# Stepwise changes to a nanobody against ribosomal protein bS6

The target was small ribosomal subunit protein bS6 from Endomicrobium trichonymphae. All structures were computer models, and every effect on binding was predicted from them rather than measured.

Target sequence: MNYESTFIISPEAPIEKVEELTAKAVKIIEDLKGTFKTAQQLGKKRFAYPINKLREGSYVYIEFSGNGETVNALENFFKFNDLIVRFLTVKVEKKRVVAKMVAKAEPQAAMPQAANTAVTEVR

Starting nanobody (VHH): QVQLVESGGGLVQAGGSLRLSCAASGSISRILIMGWYRQAPGKQRELVATIISSGSIDYADSVKGRFTISRDNAKNTVYLQMNSLKPEDTAVYYCRHLVLGGLRYYPYWGQGTQVTVSS

This is the structural model for those sequences.
């Protein structure tokens, strides 16, 4: 199963904390026999609507493969981390392998809107 | 393009020590995670140790207290000091780094170095 996860970190977190949280997410994926594919630190982005009275946050995007246990562990990490404002993980039905095209393209599957809920295929 | 080359493997008696090195070369802009993995015959590859850009270190439970990861950022080199080696540490050891390529971090793997621990 292929997944894309986006999580939003408090805008007050320094860049090294953003890197640390990204690395922790990768470790969780791999500890649960998932496969990390790629990650992008998207920087601070403004929300369409306030979240917990915040107007922006630092976005991180991760592509990986795994199973339900992988996603559950990753989302538990997000849910119980004080610096993570919101997250969304979506299942990708087909992995389009654009072999050799590194550095391309980040179609974000969805912007996180519901940081308080379970893994769903939102769109 | 990034290339990783491991060295330092070999044959050692149980209780002995080895030091592995992984040198990164090529167009290296930023490395998020430097790591060591191993794969024993017939088993899945497993994480051994990582060090991230901020300096935080993590180890697999099976190697804690025996293995030490370190780095030399000036040389883009990561090391794995392996002490008190056991026969179950026998595996091919790989370094894997997450390296920035364009806007994204991608995994790059070395070719591996064999570590054999005899009883």
């Amino acid at each position: 199963m292929n997944y894309e996860s986006t999580f939003i970190i408090s805008p007050e977190a320094p860049i090294e904390k953003v890197e640390e949280l990204t690395a922790k997410a990768v470790k969780i994926i791999e500890d649960l026999k998932g496969t990390f594919k790629t990650a992008q630190q998207l920087g601070k982005k403004r929300f369409a609507y306030p979240i917990n009275k915040l107007r922006e946050g630092s976005y991180v995007y991760i592509e990986f493969s795994g199973n339900g246990e992988t996603v559950n562990a990753l989302e538990n990490f997000f849910k119980f981390n004080d610096l993570i404002v919101r997250f969304l993980t979506v299942k990708v039905e087909k992995k389009r392998v654009v072999a050799k095209m590194v550095a391309k393209a980040e179609p974000q599957a969805a912007m996180p809107q519901a940081a308080n809920t379970a893994v769903t295929e939102v769109r | 393009q990034v290339q990783l080359v491991e060295s330092g493997g070999g044959l050692v008696q149980a209780g002995g020590s080895l030091r592995l090195s992984c040198a990164a070369s090529g167009s290296i802009s930023r490395i998020l995670i430097m790591g060591w993995y191993r794969q024993a015959p017939g088993k899945q590859r497993e994480l051994v140790a990582t060090i991230i850009s901020s300096g935080s270190i993590d180890y697999a439970d099976s190697v804690k207290g025996r293995f030490t990861i370190s780095r030399d950022n000036a040389k883009n080199t990561v090391y794995l000091q392996m002490n008190s080696l056991k026969p179950e540490d026998t595996a091919v050891y790989y370094c894997r780094h997450l390296v920035l390529g364009g806007l994204r971090y991608y995994p790059y793997w070395g070719q591996g170095t064999q570590v054999t621990v005899s009883s």

Residues are numbered sequentially along each chain, not by an antibody scheme.

The starting design lay across a target helix and the neighboring strands. At one end of the helix, binder Arg30 and Ser53 made polar contacts with target Glu19, while binder Leu32, Ile33 and Ile52 covered the surface around target Ala23. Farther along, binder Asp58 and Arg96 formed salt bridges with target Lys27 and Glu30, respectively. CDR3 reached the strands, where binder Tyr105 paired its backbone with target Ala39 and binder Arg104 formed a salt bridge with target Glu63.

Each step changed the best binder so far, called the parent sequence.

## 1. Positions 56 and 106

Serine 56 to alanine with tyrosine 106 to glutamine was flagged as making little difference to predicted affinity, so the parent stayed. Ser56 had only grazed target Glu20, leaving alanine little to lose. Gln106 replaced the ring's packing on target Thr38 with a hydrogen bond, perhaps an even trade.

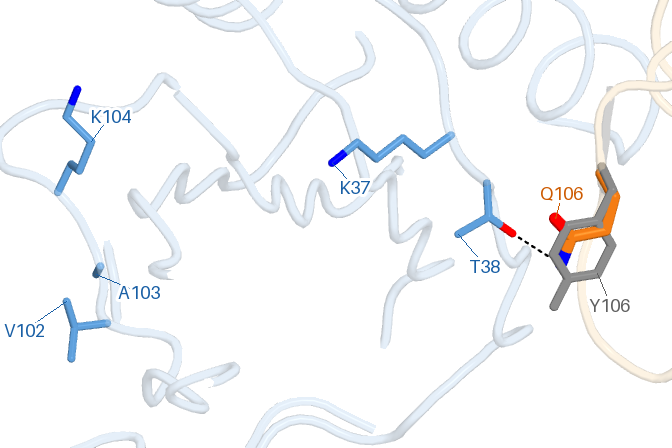
Tyrosine 106 to glutamine near target Lys37 and Thr38, with the old side chain gray, the new one orange and the target blue. Throughout, dashed lines are the polar contacts of just the one model drawn; the description keeps to bonds found in a majority of the models.

## 2. Positions 32 and 53

Leucine 32 to tyrosine with serine 53 to leucine had a strongly unfavorable predicted effect on binding. Leu32 had rested against target Glu19 and Thr22, and Ser53 had hydrogen-bonded to that glutamate. The variant could not be placed reliably, so crowding by the larger tyrosine was only a guess.

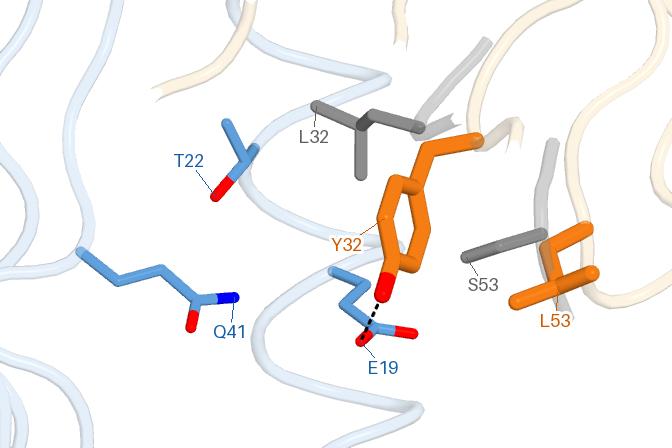
Leucine 32 to tyrosine and serine 53 to leucine, with target Glu19, Thr22 and Gln41.

## 3. Positions 30 and 106

The modeled complex suggested that arginine 30 to serine with tyrosine 106 to glycine greatly loosened binding. The salt bridge to target Glu19 became a hydrogen bond, and glycine, lacking a side chain, scarcely reached target Thr38. The binder shifted, gaining a hydrogen bond to target Lys27 but losing the one from its Ser53 to target Glu19.

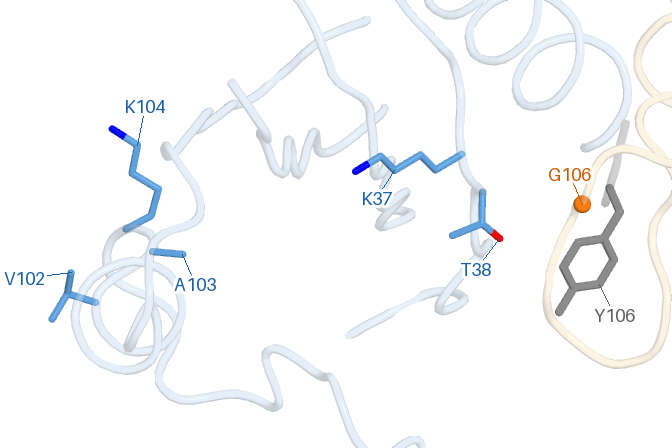
Tyrosine 106 to glycine, with target Lys37 and Thr38.

## 4. Positions 30 and 106

The variant with arginine 30 to asparagine and tyrosine 106 to aspartate was expected to bind worse. The new residues hydrogen-bonded to target Glu19 and Thr38, replacing a salt bridge and ring packing. The binder also moved, and its Arg104 lost polar links to target Gln40 and Glu63, which a new bond to Thr38 apparently did not repay.

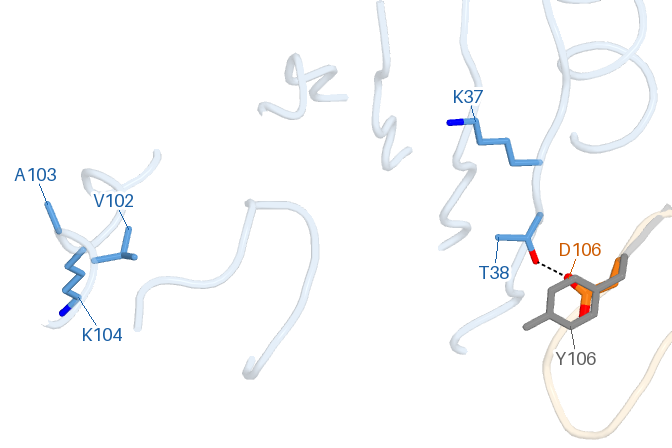
Tyrosine 106 to aspartate, with target Lys37 and Thr38.

## 5. Positions 103 and 106

Leucine 103 to tyrosine with tyrosine 106 to valine was flagged for a predicted loss of affinity. Position 103, previously marginal, gained a backbone hydrogen bond with target Gln41, but the short Val106 lost hold of target Thr38. Binder Arg104 again gave up its bonds to target Gln40 and Glu63, possibly outweighing the gains.

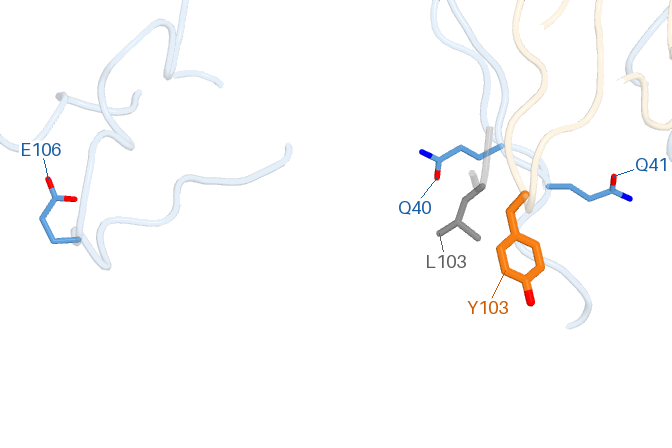
Leucine 103 to tyrosine, with target Gln40 and Gln41.

## 6. Positions 53 and 104

The computed effect of serine 53 to tyrosine with arginine 104 to phenylalanine was very unfavorable for binding. Tyr53 lay against target Glu16 instead of bonding to Glu19. Phe104 still touched target Gln40, but an uncharged ring could supply neither arginine's hydrogen bond there nor its salt bridge to target Glu63.

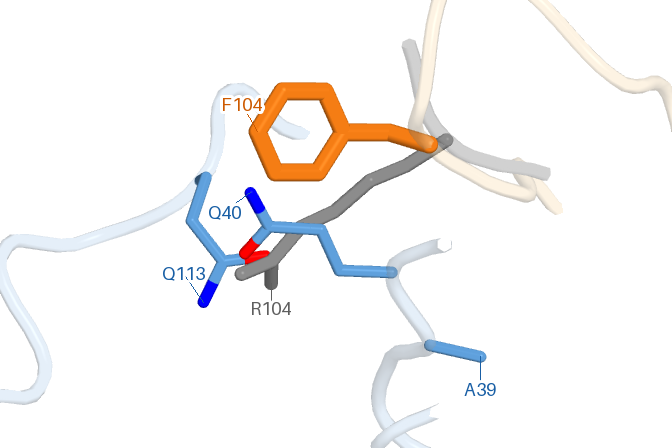
Arginine 104 to phenylalanine near target Ala39 and Gln40, with the old binder overlaid on the new pose.

## 7. Positions 30 and 53

Modeling suggested that arginine 30 to serine with serine 53 to isoleucine tightened binding, and this variant became the parent sequence. Ser30 only brushed target Glu19, while Ile53 packed against it, so two polar links were given up. The binder resettled, with Ile33 and Thr50 engaging target Lys27 and Ser54 meeting target Glu20, although binder Tyr37 lost its bond to target Glu30.

Glutamate has a nonpolar stem beneath its charge, which may have suited isoleucine. Ser30 had also appeared in step 3, but neither change was tested alone.

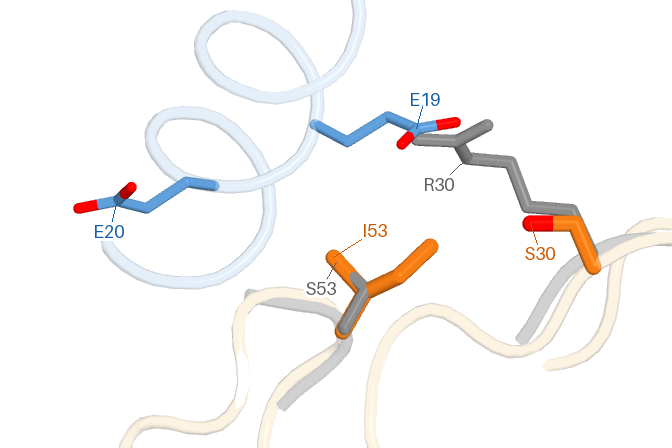
Serine 53 to isoleucine and arginine 30 to serine near target Glu19 and Glu20, with the old binder overlaid on the new pose.

## 8. Positions 104 and 107

With arginine 104 to lysine and proline 107 to threonine, the nanobody was predicted to bind worse than its new parent. Lysine kept the charge but lost the bonds to target Gln40 and Glu63 and most of the packing, suggesting that arginine's reach and flat guanidinium group mattered. Thr107 hardly met target Phe36, where proline had rested.

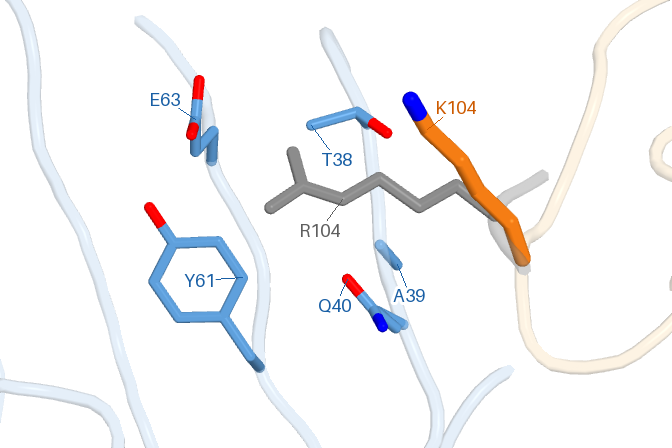
Arginine 104 to lysine, with target Thr38, Ala39, Gln40, Tyr61 and Glu63.

## 9. Positions 52 and 107

Isoleucine 52 to leucine with proline 107 to phenylalanine was flagged for a predicted gain in affinity, and both changes entered the parent sequence. Leu52 stayed against target Lys27 but left Ala23. Where proline had reached only target Phe36, Phe107 also covered Val26 and Glu30, spanning helix and strand. That added burial was a plausible cause, though the two changes were not separated. Binder Ser30 also gained a hydrogen bond to target Glu19, while binder Thr50 lost its bond to target Lys27.

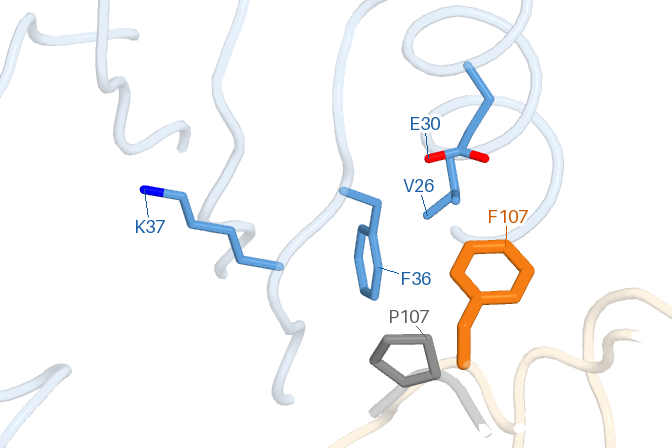
Proline 107 to phenylalanine, with target Val26, Glu30, Phe36 and Lys37.

## 10. Positions 53 and 106

Isoleucine 53 to serine with tyrosine 106 to glutamate was computed to be unfavorable for binding. The small serine surrendered the packing on target Glu19 and Glu20, and Glu106 only skimmed target Thr38. The salt bridge from binder Arg104 to target Glu63 also disappeared, so losses on both helix and strands probably contributed.

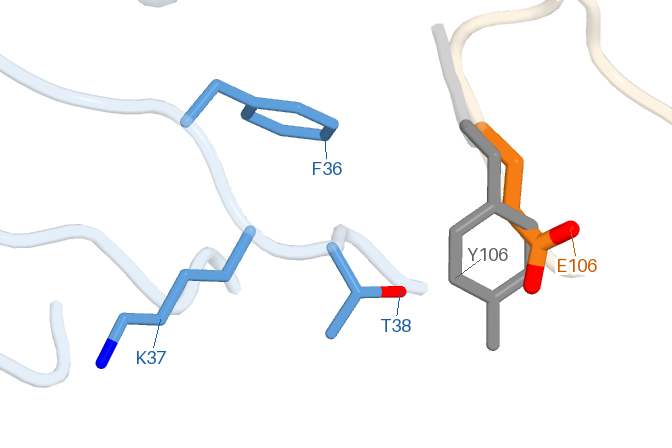
Tyrosine 106 to glutamate, with target Phe36, Lys37 and Thr38.

## 11. Positions 32 and 107

The model indicated that leucine 32 to threonine with phenylalanine 107 to arginine loosened binding sharply. No dependable arrangement emerged. Leu32 had covered target Glu19, Thr22 and Ala23, and Phe107 the patch around target Val26 and Phe36, so polar replacements presumably undermined two hydrophobic contacts at once.

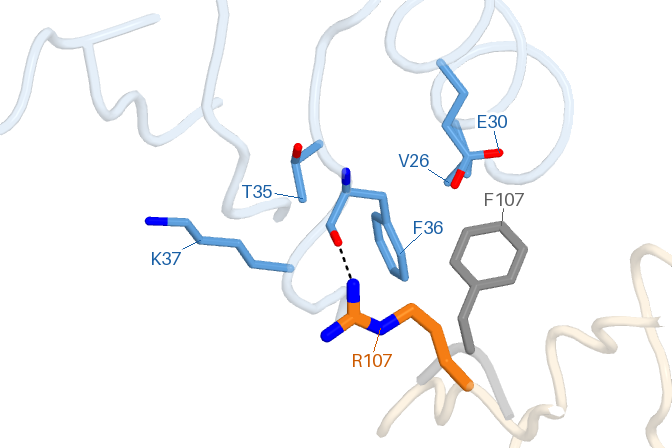
Phenylalanine 107 to arginine, with target Val26, Glu30 and Phe36.

## 12. Positions 96 and 104

The variant carrying arginine 96 to threonine and arginine 104 to histidine was expected to bind far worse. These shorter, largely neutral residues lost the salt bridges to target Glu30 and Glu63, although His104 still bonded to target Gln40. The binder slid, bringing its framework onto target Glu30 and taking its Leu32 off target Thr22 and Ala23.

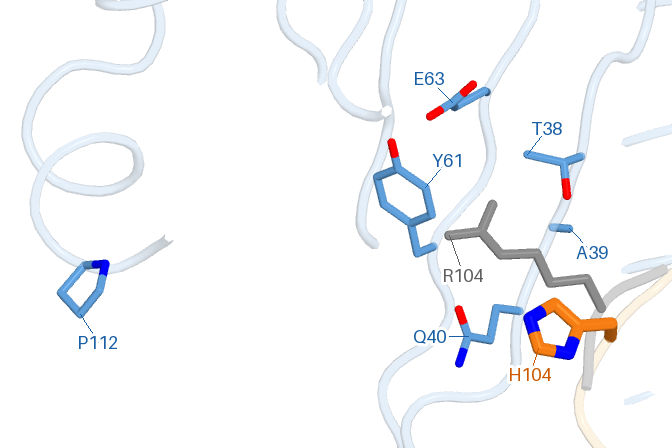
Arginine 104 to histidine, with target Thr38, Gln40, Tyr61 and Glu63.

## 13. Positions 32 and 53

Leucine 32 to asparagine with isoleucine 53 to serine was flagged for a large drop in predicted affinity. Together, the parent's two aliphatic side chains had covered target Glu19, Glu20, Thr22 and Ala23. Smaller polar residues likely could not replace that packing, but the variant's placement was too uncertain to confirm this.

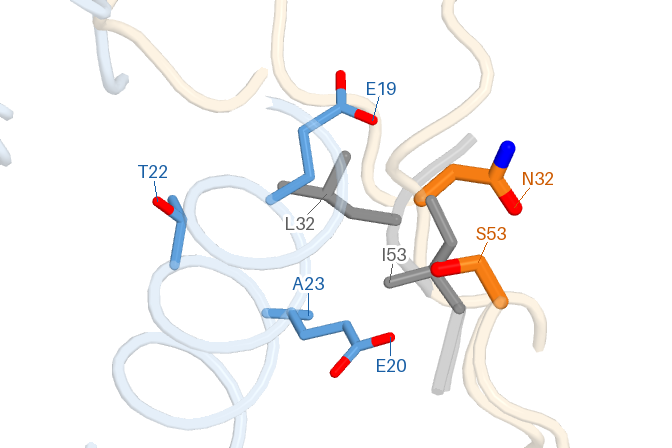
Leucine 32 to asparagine and isoleucine 53 to serine, overlaid on the parent's pose near target Glu19, Glu20, Thr22 and Ala23.

## 14. Positions 33 and 98

Isoleucine 33 to leucine with leucine 98 to serine had a severely unfavorable computed effect on binding. Ile33 had contacted target Ala23 and Val26, and Leu98 target Val26 and Phe36. Reshaping one and shrinking the other may have disrupted this hydrophobic center, though there was no trustworthy structure to inspect.

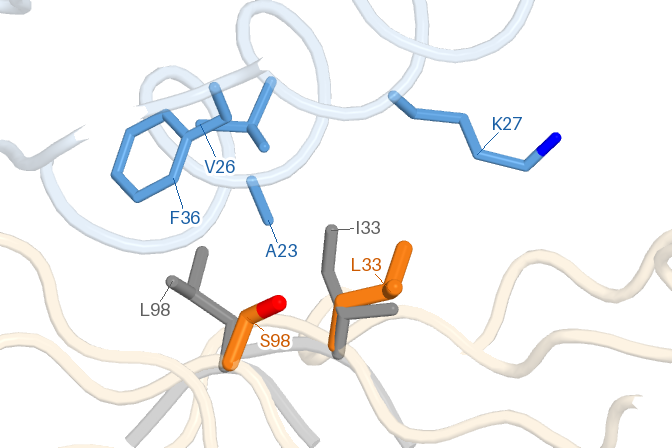
Isoleucine 33 to leucine and leucine 98 to serine, overlaid on the parent's pose near target Ala23, Val26, Lys27 and Phe36.

## 15. Positions 96 and 104

In the modeled complex, arginine 96 to glutamate with arginine 104 to lysine made binding much looser. Glu96 found no stable partner, and its negative charge was ill suited to target Glu30. Lys104 leaned on target Gln40 but, as in step 8, made no salt bridge to target Glu63.

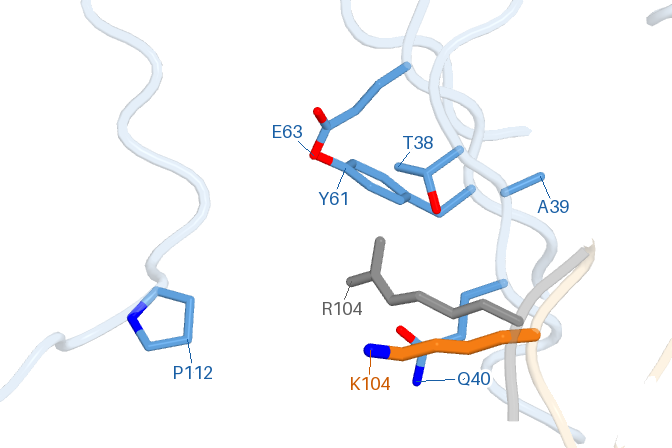
Arginine 104 to lysine, with target Thr38, Gln40, Tyr61 and Glu63.

## 16. Positions 32 and 53

The variant with leucine 32 to isoleucine and isoleucine 53 to phenylalanine was predicted to bind far worse. Ile32 lost target Thr22, and Phe53 left target Glu19 and Glu20 for Glu16, where tyrosine had gone in step 6. Two hydrogen bonds to target Glu19 and the salt bridge to Glu63 vanished too. Both positions remained hydrophobic, so shape appeared to matter.

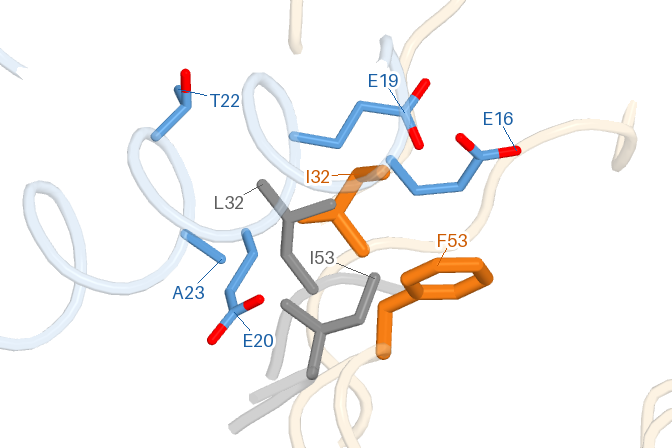
Leucine 32 to isoleucine and isoleucine 53 to phenylalanine, with target Glu16, Glu19, Glu20, Thr22 and Ala23.

## 17. Positions 50 and 105

Threonine 50 to asparagine with tyrosine 105 to glutamate was flagged for lower predicted affinity. Asn50 lost threonine's contact with target Lys27. Glu105 preserved the bonds to the target strand but not tyrosine's hydrogen bond to target Glu19, whose charge would tend to repel another carboxylate.

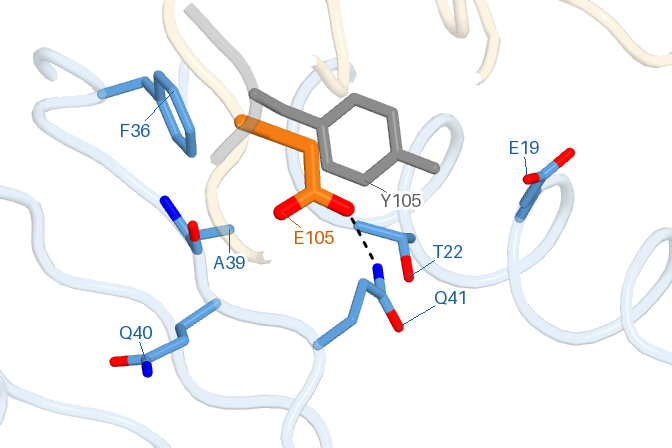
Tyrosine 105 to glutamate, with target Glu19, Ala39 and Gln41.

## The resulting design

The best design came from step 9 and carried arginine 30 to serine, isoleucine 52 to leucine, serine 53 to isoleucine and proline 107 to phenylalanine. It was predicted to bind far better than the start, and its interface was modeled with confidence.

Final sequence: QVQLVESGGGLVQAGGSLRLSCAASGSISSILIMGWYRQAPGKQRELVATILISGSIDYADSVKGRFTISRDNAKNTVYLQMNSLKPEDTAVYYCRHLVLGGLRYYFYWGQGTQVTVSS

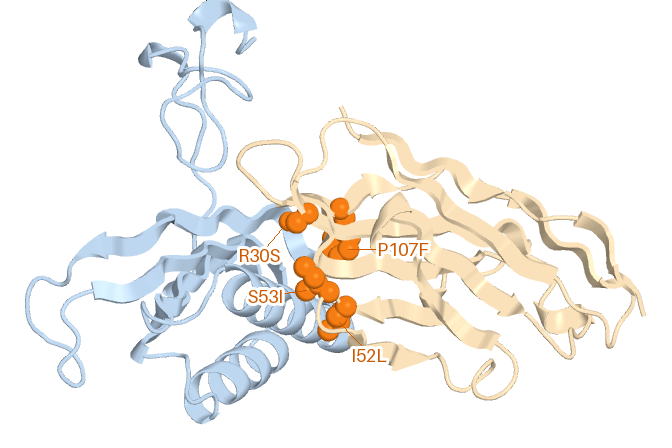
The whole final complex, with the target pale blue, the binder pale orange and side chains that differ from the start as orange spheres.

## What this target wants from a binder

Because changes came in pairs, preferences at single positions remained inferences.

Along the target helix, the predictions favored closely fitting aliphatic side chains: binder Leu32 and Ile53 around target Glu19, and binder Ile33 over target Ala23 and Val26. With Ile53 present, a small serine sufficed at binder position 30. Between helix and strand, they favored hydrophobic cover of target Val26 and Phe36 by binder Leu98 and an aromatic Phe107.

Around this packing, the favored designs kept three salt bridges: binder Asp58, Arg96 and Arg104 to target Lys27, Glu30 and Glu63, respectively. Binder Tyr105 joined the target strand through its backbone while reaching target Glu19, and binder Tyr106 rested on target Thr38, where glutamine also seemed tolerated.

The predictions disfavored variants that replaced binder Arg96 or Arg104, even with lysine at 104, or that put polar residues at 32, 98 or 107. They also argued against reshaping Leu32, placing an aromatic ring at 53, and using glycine, valine or an acidic residue at 106.